The target is a DUF427 domain-containing protein, with the sequence: MRATVDGTVIAEAPESELVRIEGNWYFPPSAVAPGALSESPTPYTCPWKGPAQYWDVVTPKGTTKDGAWSYPDLMPSAVDRVGTDFAGYVAFSPGVTVSEG

The starting antibody Fv, numbered sequentially along each chain, is: VH: EVQLQESGPSLVKPSQTLSLTCSVTGDSITNDIWSWIRKFPGNKLEYMGYISLDGSTYYHPSLKSRISITRDTSKNQHYLQLSSVTTEDTATYYCANYGPSYWGEGTLVTVSA VL: DIVLTQSPATLSVTPGDSVSLSCRASQSVQYNLHWYQQKSHESPRLLIKYADELDSGIPSRFSGSGSGTDFTLSINSVETEDFGMYFCQQLLHPSGTFGGGTKLEIK

Folding the sequences together gives this model.
């Protein structure tokens, strides 16, 4: 599985290392290319996952505002609901292409 | 199987408080986020708000000063209160879970003098 | 505030026709767009969750597509049981906005 913006791969991991939640693939933070994410102040709180951290996706070709997000401080019930701890995992907005291979 | 049933008065006078109960069977209400949705005459749906897993609430801004959503985990029920009602609040009221895959049967509430 | 615009408002078809219903959001809702069917005197029924995931027990003639702001519900070979109202809903933003609905009716 790869996350790509304008031909640049910004995250990659085997599907077995990803978590699928609400239609979004969540990549482990170690799978994200160094320097590909810059913190965004955009606020969002999911009713069951808790506060989100939005990220701008940065490549040599440009920046995709709020192109990614993560949940660094998951509610304990969110872990139980999903069946695995995905704190800090990174999901991508539709402006980023997630595909196999 | 999870089932939801609304109960409460079908007729409420203007300026009163509308109070509805949602009874949940087949699962604990602590396992989901519970919401209220209403359908106006003319097939318009409005998402009124919800109570989250930790008991925190969200209310639609147009209702924020008038709405209260609460729960009683020992009775496995959640509740809607809508104060200062007008005839514009006449609707069919549904309780549902968050992403709503479980809907109650709905209850028509008429606000009339 | 997020507005969901459904088109057409009414769609008249003969059983066996294939149709597409549109839902357009005023700002991106990512993949957090859901489709419901409501028949007369019934509660809404979830058909498609997260833009393209068929809910359990929903016939495979239903499918969803789209992301961001433009979404489509497709019904291949409409059956007589499919007539009724169809609503889209976004759940990315806490307002939980519904579209105005599309009525699917027999021609």
């Amino acid at each position: 599985m790869r996350a790509t913006v304008d031909g640049t791969v910004i995250a990659e991991a085997p599907e077995s290392e990803l978590v699928r939640i609400e239609g979004n693939w969540y990549f482990p933070p170690s799978a994200v290319a160094p320097g590909a994410l810059s913190e965004s102040p955009t606020p969002y709180t999911c009713p069951w996952k808790g506060p989100a951290q939005y990220w701008d996706v940065v490549t040599p070709k440009g920046t995709t505002k709020d192109g990614a997000w993560s949940y660094p401080d998951l509610m304990p019930s969110a872990v139980d609901r999903v069946g695995t701890d995905f704190a800090g995992y990174v999901a991508f907005s539709p402006g980023v292409t997630v595909s196999e291979g | 199987e999870v089932q939801l049933q609304e109960s409460g008065p079908s007729l409420v006078k203007p300026s009163q408080t509308l109070s509805l109960t949602c009874s949940v069977t087949g699962d604990s209400i602590t396992n989901d986020i519970w919401s209220w949705i209403r359908k106006f005459p003319g097939n318009k749906l409005e998402y009124m708000g919800y109570i989250s897993l930790d008991g925190s609430t969200y209310y639609h801004p147009s209702l924020k000063s008038r709405i209260s959503i609460t729960r009683d985990t020992s009775k496995n029920q959640h509740y809607l209160q809508l104060s200062s009602v007008t005839t514009e609040d006449t609707a069919t009221y549904y309780c549902a879970n968050y992403g709503p895959s479980y809907w109650g049967e709905g209850t028509l509430v008429t606000v009339s003098a | 505030d997020i507005v969901l615009t459904q088109s057409p408002a009414t769609l008249s078809v003969t059983p066996g026709d294939s149709v597409s219903l549109s839902c357009r959001a005023s700002q991106s809702v990512q993949y957090n767009l859901h489709w419901y069917q409501q028949k007369s005197h019934e509660s809404p029924r979830l058909l498609i969750k997260y833009a393209d995931e068929l809910d359990s027990g929903i016939p495979s003639r239903f499918s969803g597509s789209g992301s961001g702001t433009d979404f489509t519900l497709s019904i291949n070979s409409v059956e007589t049981e499919d007539f009724g109202m169809y609503f889209c809903q976004q759940l990315l933003h806490p307002s939980g906005t519904f579209g105005g609905g599309t009525k699917l009716e027999i021609k």

All structures and mutational effects here are inferred from computational predictions, and none is measured.

It seems that VH D32Y, Y50L and S52L, placed together in the starting design, our first reference, are unfavorable to predicted binding. D32 normally forms a salt bridge with target R81, Y50 rests against target P47, and S52 hydrogen-bonds to that proline's backbone. The new side chains supply neither the charge nor the hydrogen bond, but the variant cannot be docked reliably, so we cannot apportion blame.

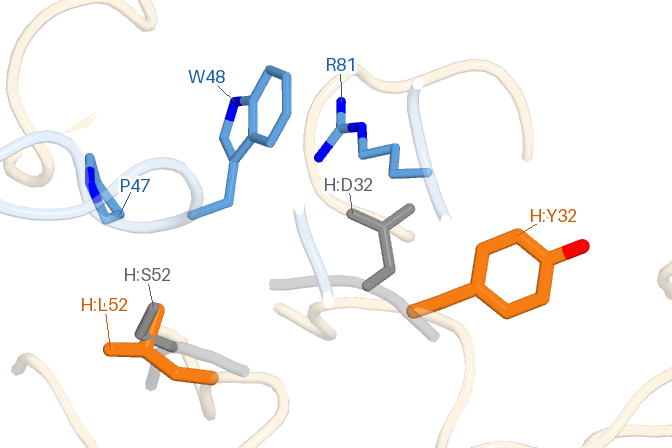
VH S52L and D32Y near target P47, W48 and R81, with old side chains gray, new ones orange and target residues blue. Here and below, any dashes link polar atoms that lie close in one sampled model; the text follows the consensus of the predictions, so the two can differ.

The VH I33L variant's computed affinity is lower than the reference's. I33, in CDR-H1, lies against target P47 and W48. Leucine only moves a branch point, yet the placement becomes uncertain, suggesting that shape matters in this setting.

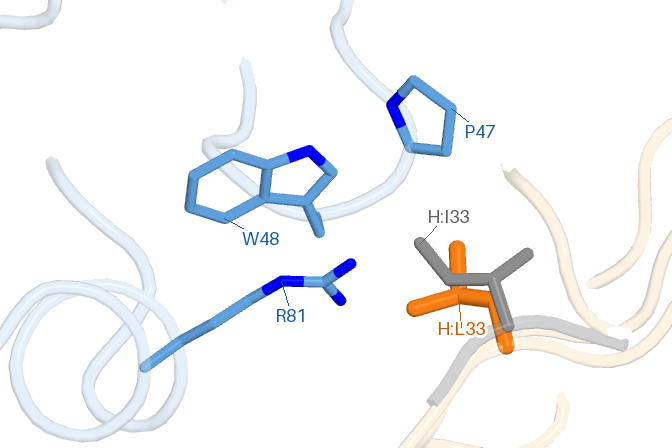
VH I33L overlaid on the reference pose, near target P47, W48 and R81.

Following VH L53W and Y98W with VL Y50Q, the modelled complex shows impaired binding. In the reference, VH L53 touches target W48, VH Y98 touches P47, and VL Y50 both leans on and hydrogen-bonds to E22. No dependable pose emerges; the added bulk or the missing VL ring could be responsible.

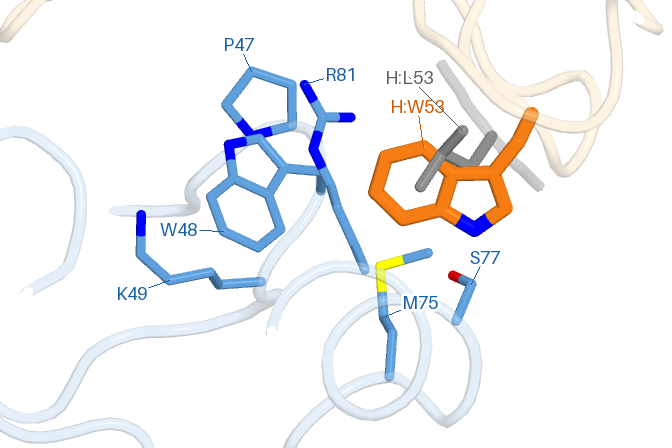
VH L53W overlaid on the reference pose, near target P47, W48, M75 and R81.

Against the reference, VH Y50F and S52N with VL Q30N score far better in predicted binding, and this variant becomes the reference. F50 still covers target P47, so the hydroxyl appears dispensable. N52 keeps the backbone hydrogen bond and also reaches W48. The shorter VL N30 gives up target Y54 and W69 but retains target P94. Nearby, VH L53 gains S77, VH I33 and Y98 leave P47, and VH D54 leaves M75. The interface seems to resettle, and no single mutation can take the credit.

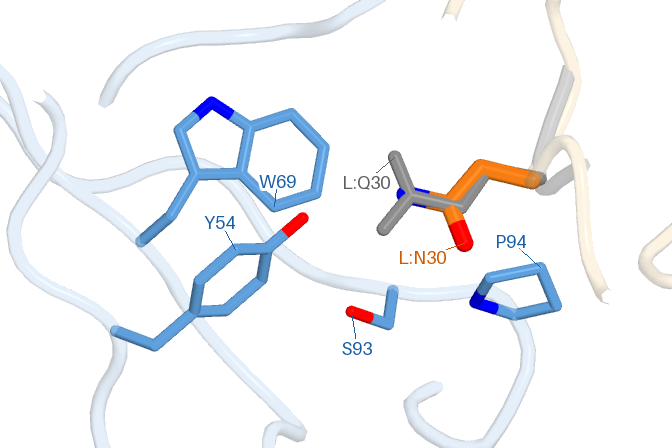
VL Q30N near target Y54, W69 and P94.

Introducing VL L92F and P94S is expected to lower binding sharply. In CDR-L3, L92 meets target Y44 through both packing and a backbone hydrogen bond, while VL P94 sits against target P47. The variant has no convincing pose, perhaps because a larger ring and a more flexible backbone disturb the loop.

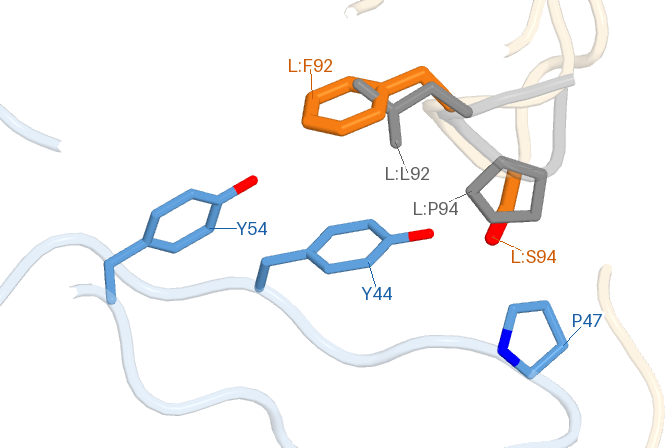
VL L92F and P94S near target Y44, P47 and Y54.

VH I33F, L53V and Y98F leave the modelled hold on the target much looser. I33 now lies against target W48 and R81, L53 against S77 and R81, and Y98 against W48. All three replacements are hydrophobic, yet the docking is unreliable, so this patch probably demands particular shapes.

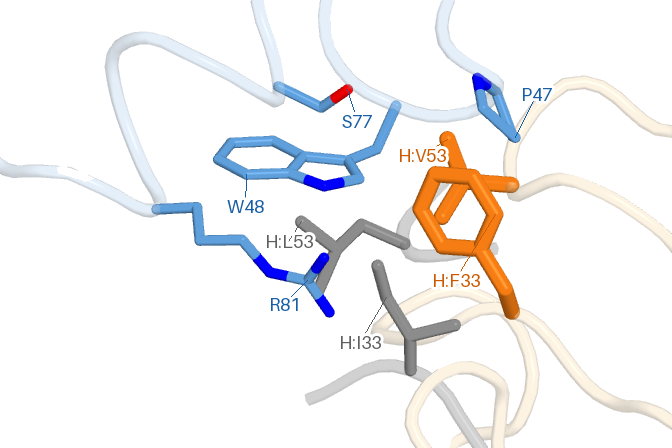
VH I33F and L53V near target P47, W48, S77 and R81.

VL Y50T and E53L, placed in the reference, appear strongly unfavorable to predicted binding. In CDR-L2, Y50 spreads over target E22 and G23, and E53 pairs with R20. Threonine cannot cover the same surface and leucine cannot form a salt bridge, which may explain why no clear pose is found.

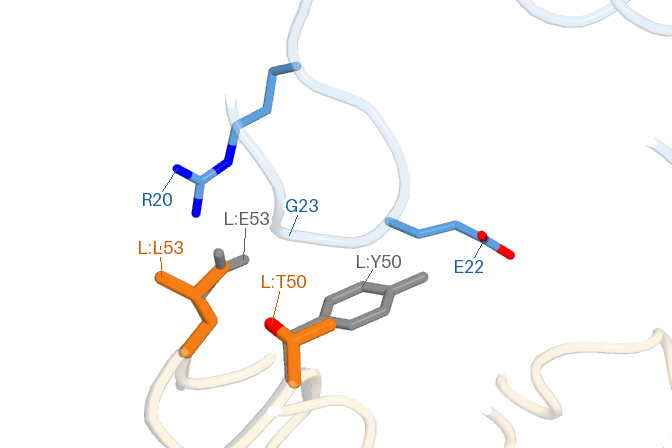
VL Y50T and E53L overlaid on the reference pose, near target R20, E22 and G23.

The VH I33L variant, made this time from the current reference, has higher computed affinity and is carried forward. Leucine keeps target W48 and drops isoleucine's contact with R81, which does not itself explain a gain. The same mutation hurt earlier, so its effect appears to depend on the intervening changes, possibly those at neighboring VH 50 and 52.

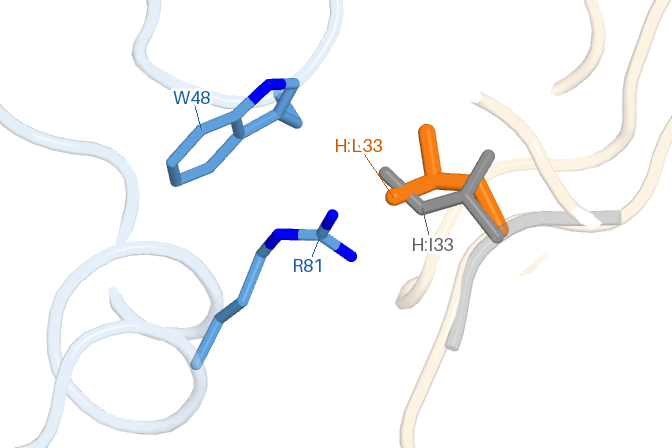
VH I33L near target W48 and R81.

Following VH G99E and VL S95P, the complex shows improved predicted binding, and both are kept. Where glycine made no lasting contact, E99 in CDR-H3 forms a salt bridge with target R81, giving that arginine a second acidic partner alongside VH D32. Neither serine nor proline at VL 95 engages the target, though proline may stiffen CDR-L3. Either mutation could contribute.

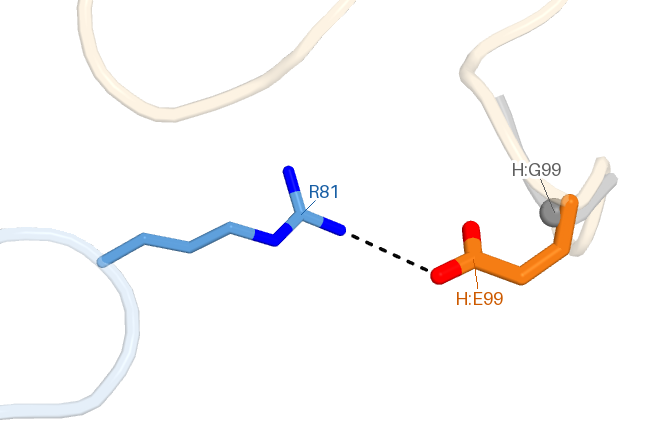
VH G99E near target R81.

VH S56D with VL Y31I and H93F compares favorably with the reference in modelled binding, and replaces it. VL 31 trades tyrosine's contact with target P94 for isoleucine's packing against G23 and N24. VH 56 has no stable target contact before or after, and VL 93 loses a glancing one with Y44. Meanwhile VH D54 regains target M75 and hydrogen-bonds to S77, so part of the benefit may be indirect.

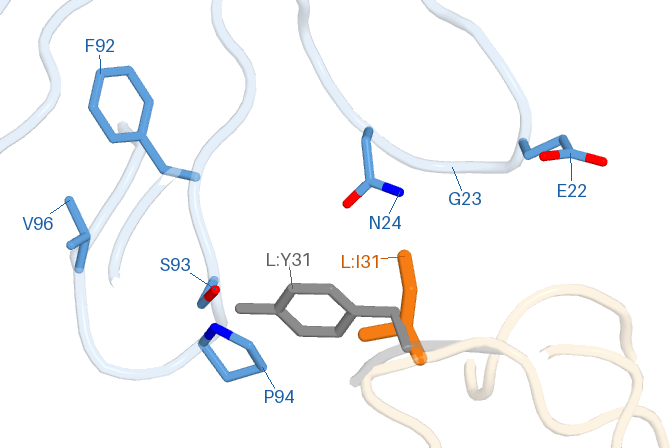
VL Y31I near target G23, N24 and P94.

Introducing VH N31D and Y58G with VL Y50R greatly lowers predicted binding. VH 31 only grazes target R81 as either residue, so the added charge finds no salt bridge. Glycine removes the Y58 ring from target P47, and VL R50 touches E22 without a salt bridge while losing G23. Three other contacts also go: VH Y98 with W48, VH E99 with R81, and VL I31 with N24. Removing two supporting rings may unsettle the whole interface.

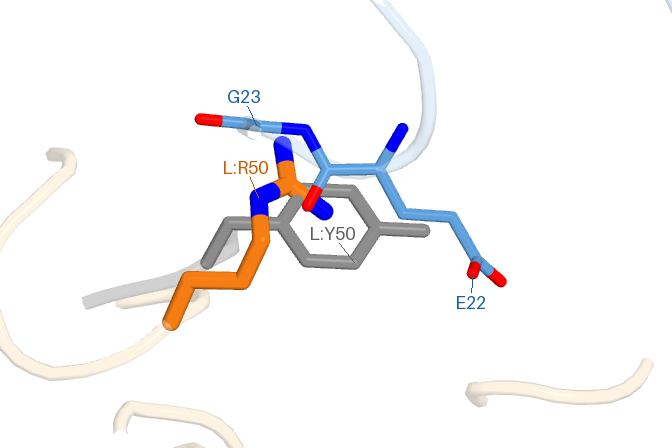
VL Y50R near target E22 and G23.

VH L53F leaves the computed grip far looser than the reference's. Phenylalanine keeps leucine's contacts with target S77 and R81 and even adds W48, but neighboring VH D54 loses its hydrogen bond to S77. The ring may nudge CDR-H2 out of place, so extra contact need not mean a better fit.

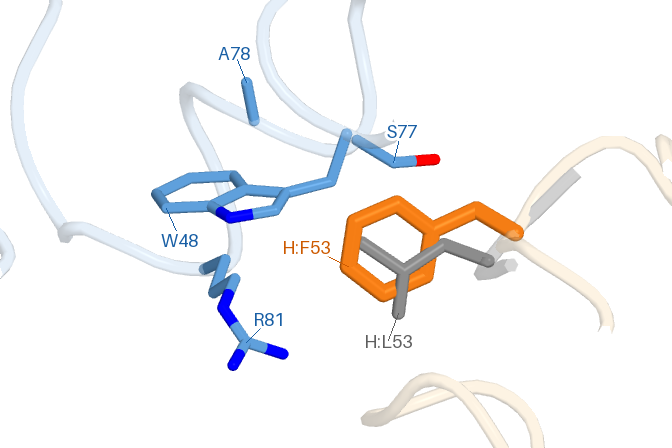
VH L53F near target W48, S77, A78 and R81.

It seems that VL P95G is highly unfavorable to predicted binding. Neither residue makes steady contact with the target, but adjacent VL P94 loses its packing against target P47. I read this as proline holding the loop in a shape that flexible glycine does not maintain.

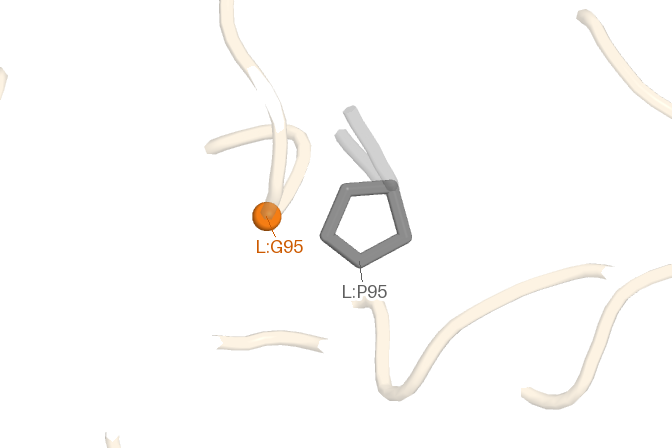
VL P95G, with no target residue close enough to be drawn.

With VH N52V and Y98H plus VL Y50L, computed affinity is far below the reference's. Valine cannot donate N52's hydrogen bond to the target P47 backbone, histidine offers W48 a smaller, more polar ring, and leucine removes the flat face over E22 and G23. Without a trustworthy pose, these remain candidate explanations.

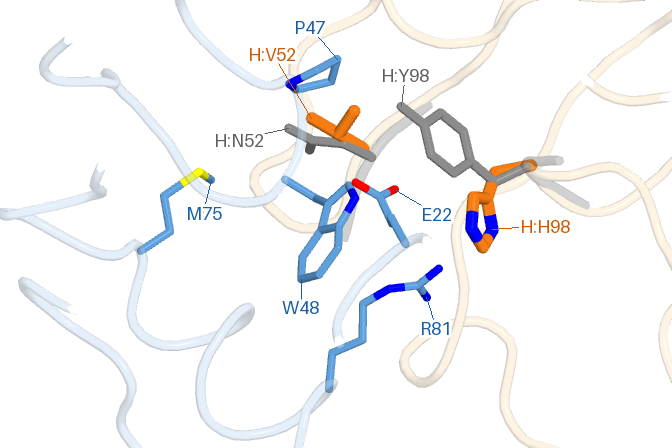
VH Y98H and N52V overlaid on the reference pose, near target P47, W48 and R81.

Following VH Y98R and VL Y50R, modelled binding is severely impaired. The tyrosines lie against target W48 and the E22–G23 loop, respectively. Arginine could in principle stack on tryptophan or pair with glutamate, but the variant finds no settled position, suggesting that charge is a poor substitute for these rings.

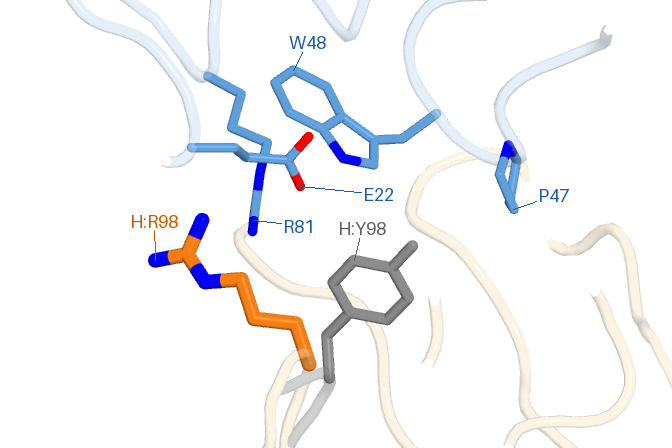
VH Y98R overlaid on the reference pose, near target E22, W48 and R81.

VH D32Y and Y98W fare far worse than the reference in predicted binding. The first removes a salt bridge to target R81, and the second enlarges the ring beside W48. The pose is again uncertain, and neither mutation is tested alone.

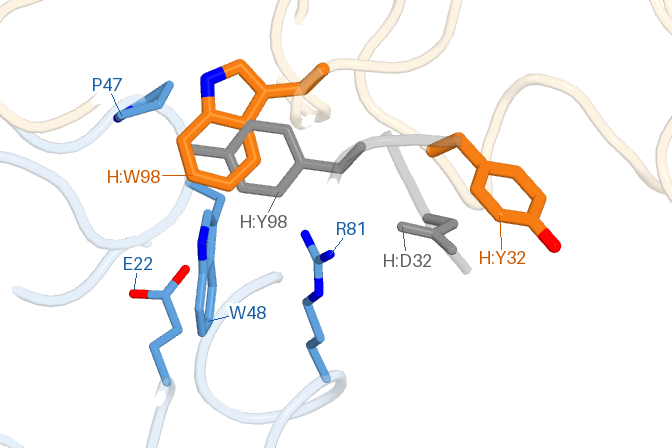
VH Y98W and D32Y near target P47, W48 and R81.

The best design carries VH I33L, Y50F, S52N, S56D and G99E, with VL Q30N, Y31I, H93F and S95P. It is predicted to bind far better than the start, with a confidently modelled interface.

Its sequence is: VH: EVQLQESGPSLVKPSQTLSLTCSVTGDSITNDLWSWIRKFPGNKLEYMGFINLDGDTYYHPSLKSRISITRDTSKNQHYLQLSSVTTEDTATYYCANYEPSYWGEGTLVTVSA VL: DIVLTQSPATLSVTPGDSVSLSCRASQSVNINLHWYQQKSHESPRLLIKYADELDSGIPSRFSGSGSGTDFTLSINSVETEDFGMYFCQQLLFPPGTFGGGTKLEIK

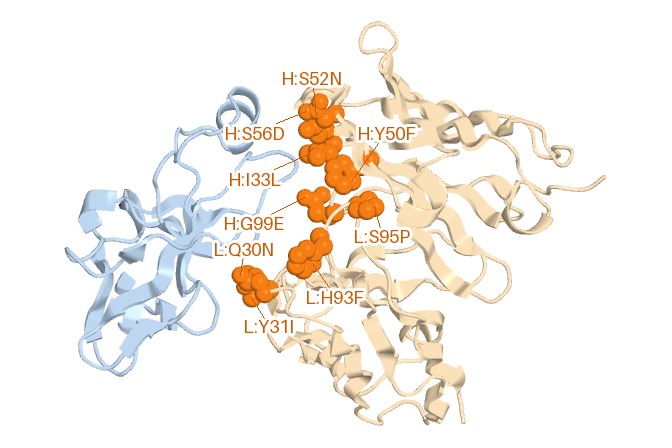
The final complex, with the target pale blue, the binder pale orange and side chains differing from the start as orange spheres.

The predictions favor a binder that surrounds target P47 and W48 with closely fitted rings and aliphatic side chains: VH F50, VH Y58 and VL P94 on the proline, and VH L33 and Y98 on the tryptophan, with VH N52 hydrogen-bonding to the P47 backbone. They favor acids facing the target's arginines, VH D32 and E99 at R81 and VL E53 at R20, and leucine at VH 53 beside D54's hydrogen bond to S77. VL Y50 and I31 cover target E22 through N24, VL L92 holds Y44, and VL P95 appears to brace CDR-L3.

The models disfavor phenylalanine at VH 53 and glycine at VL 95, each tested alone. Removing those acids or replacing VH Y98 or VL Y50 also looks best avoided, although that evidence comes only from combined mutations.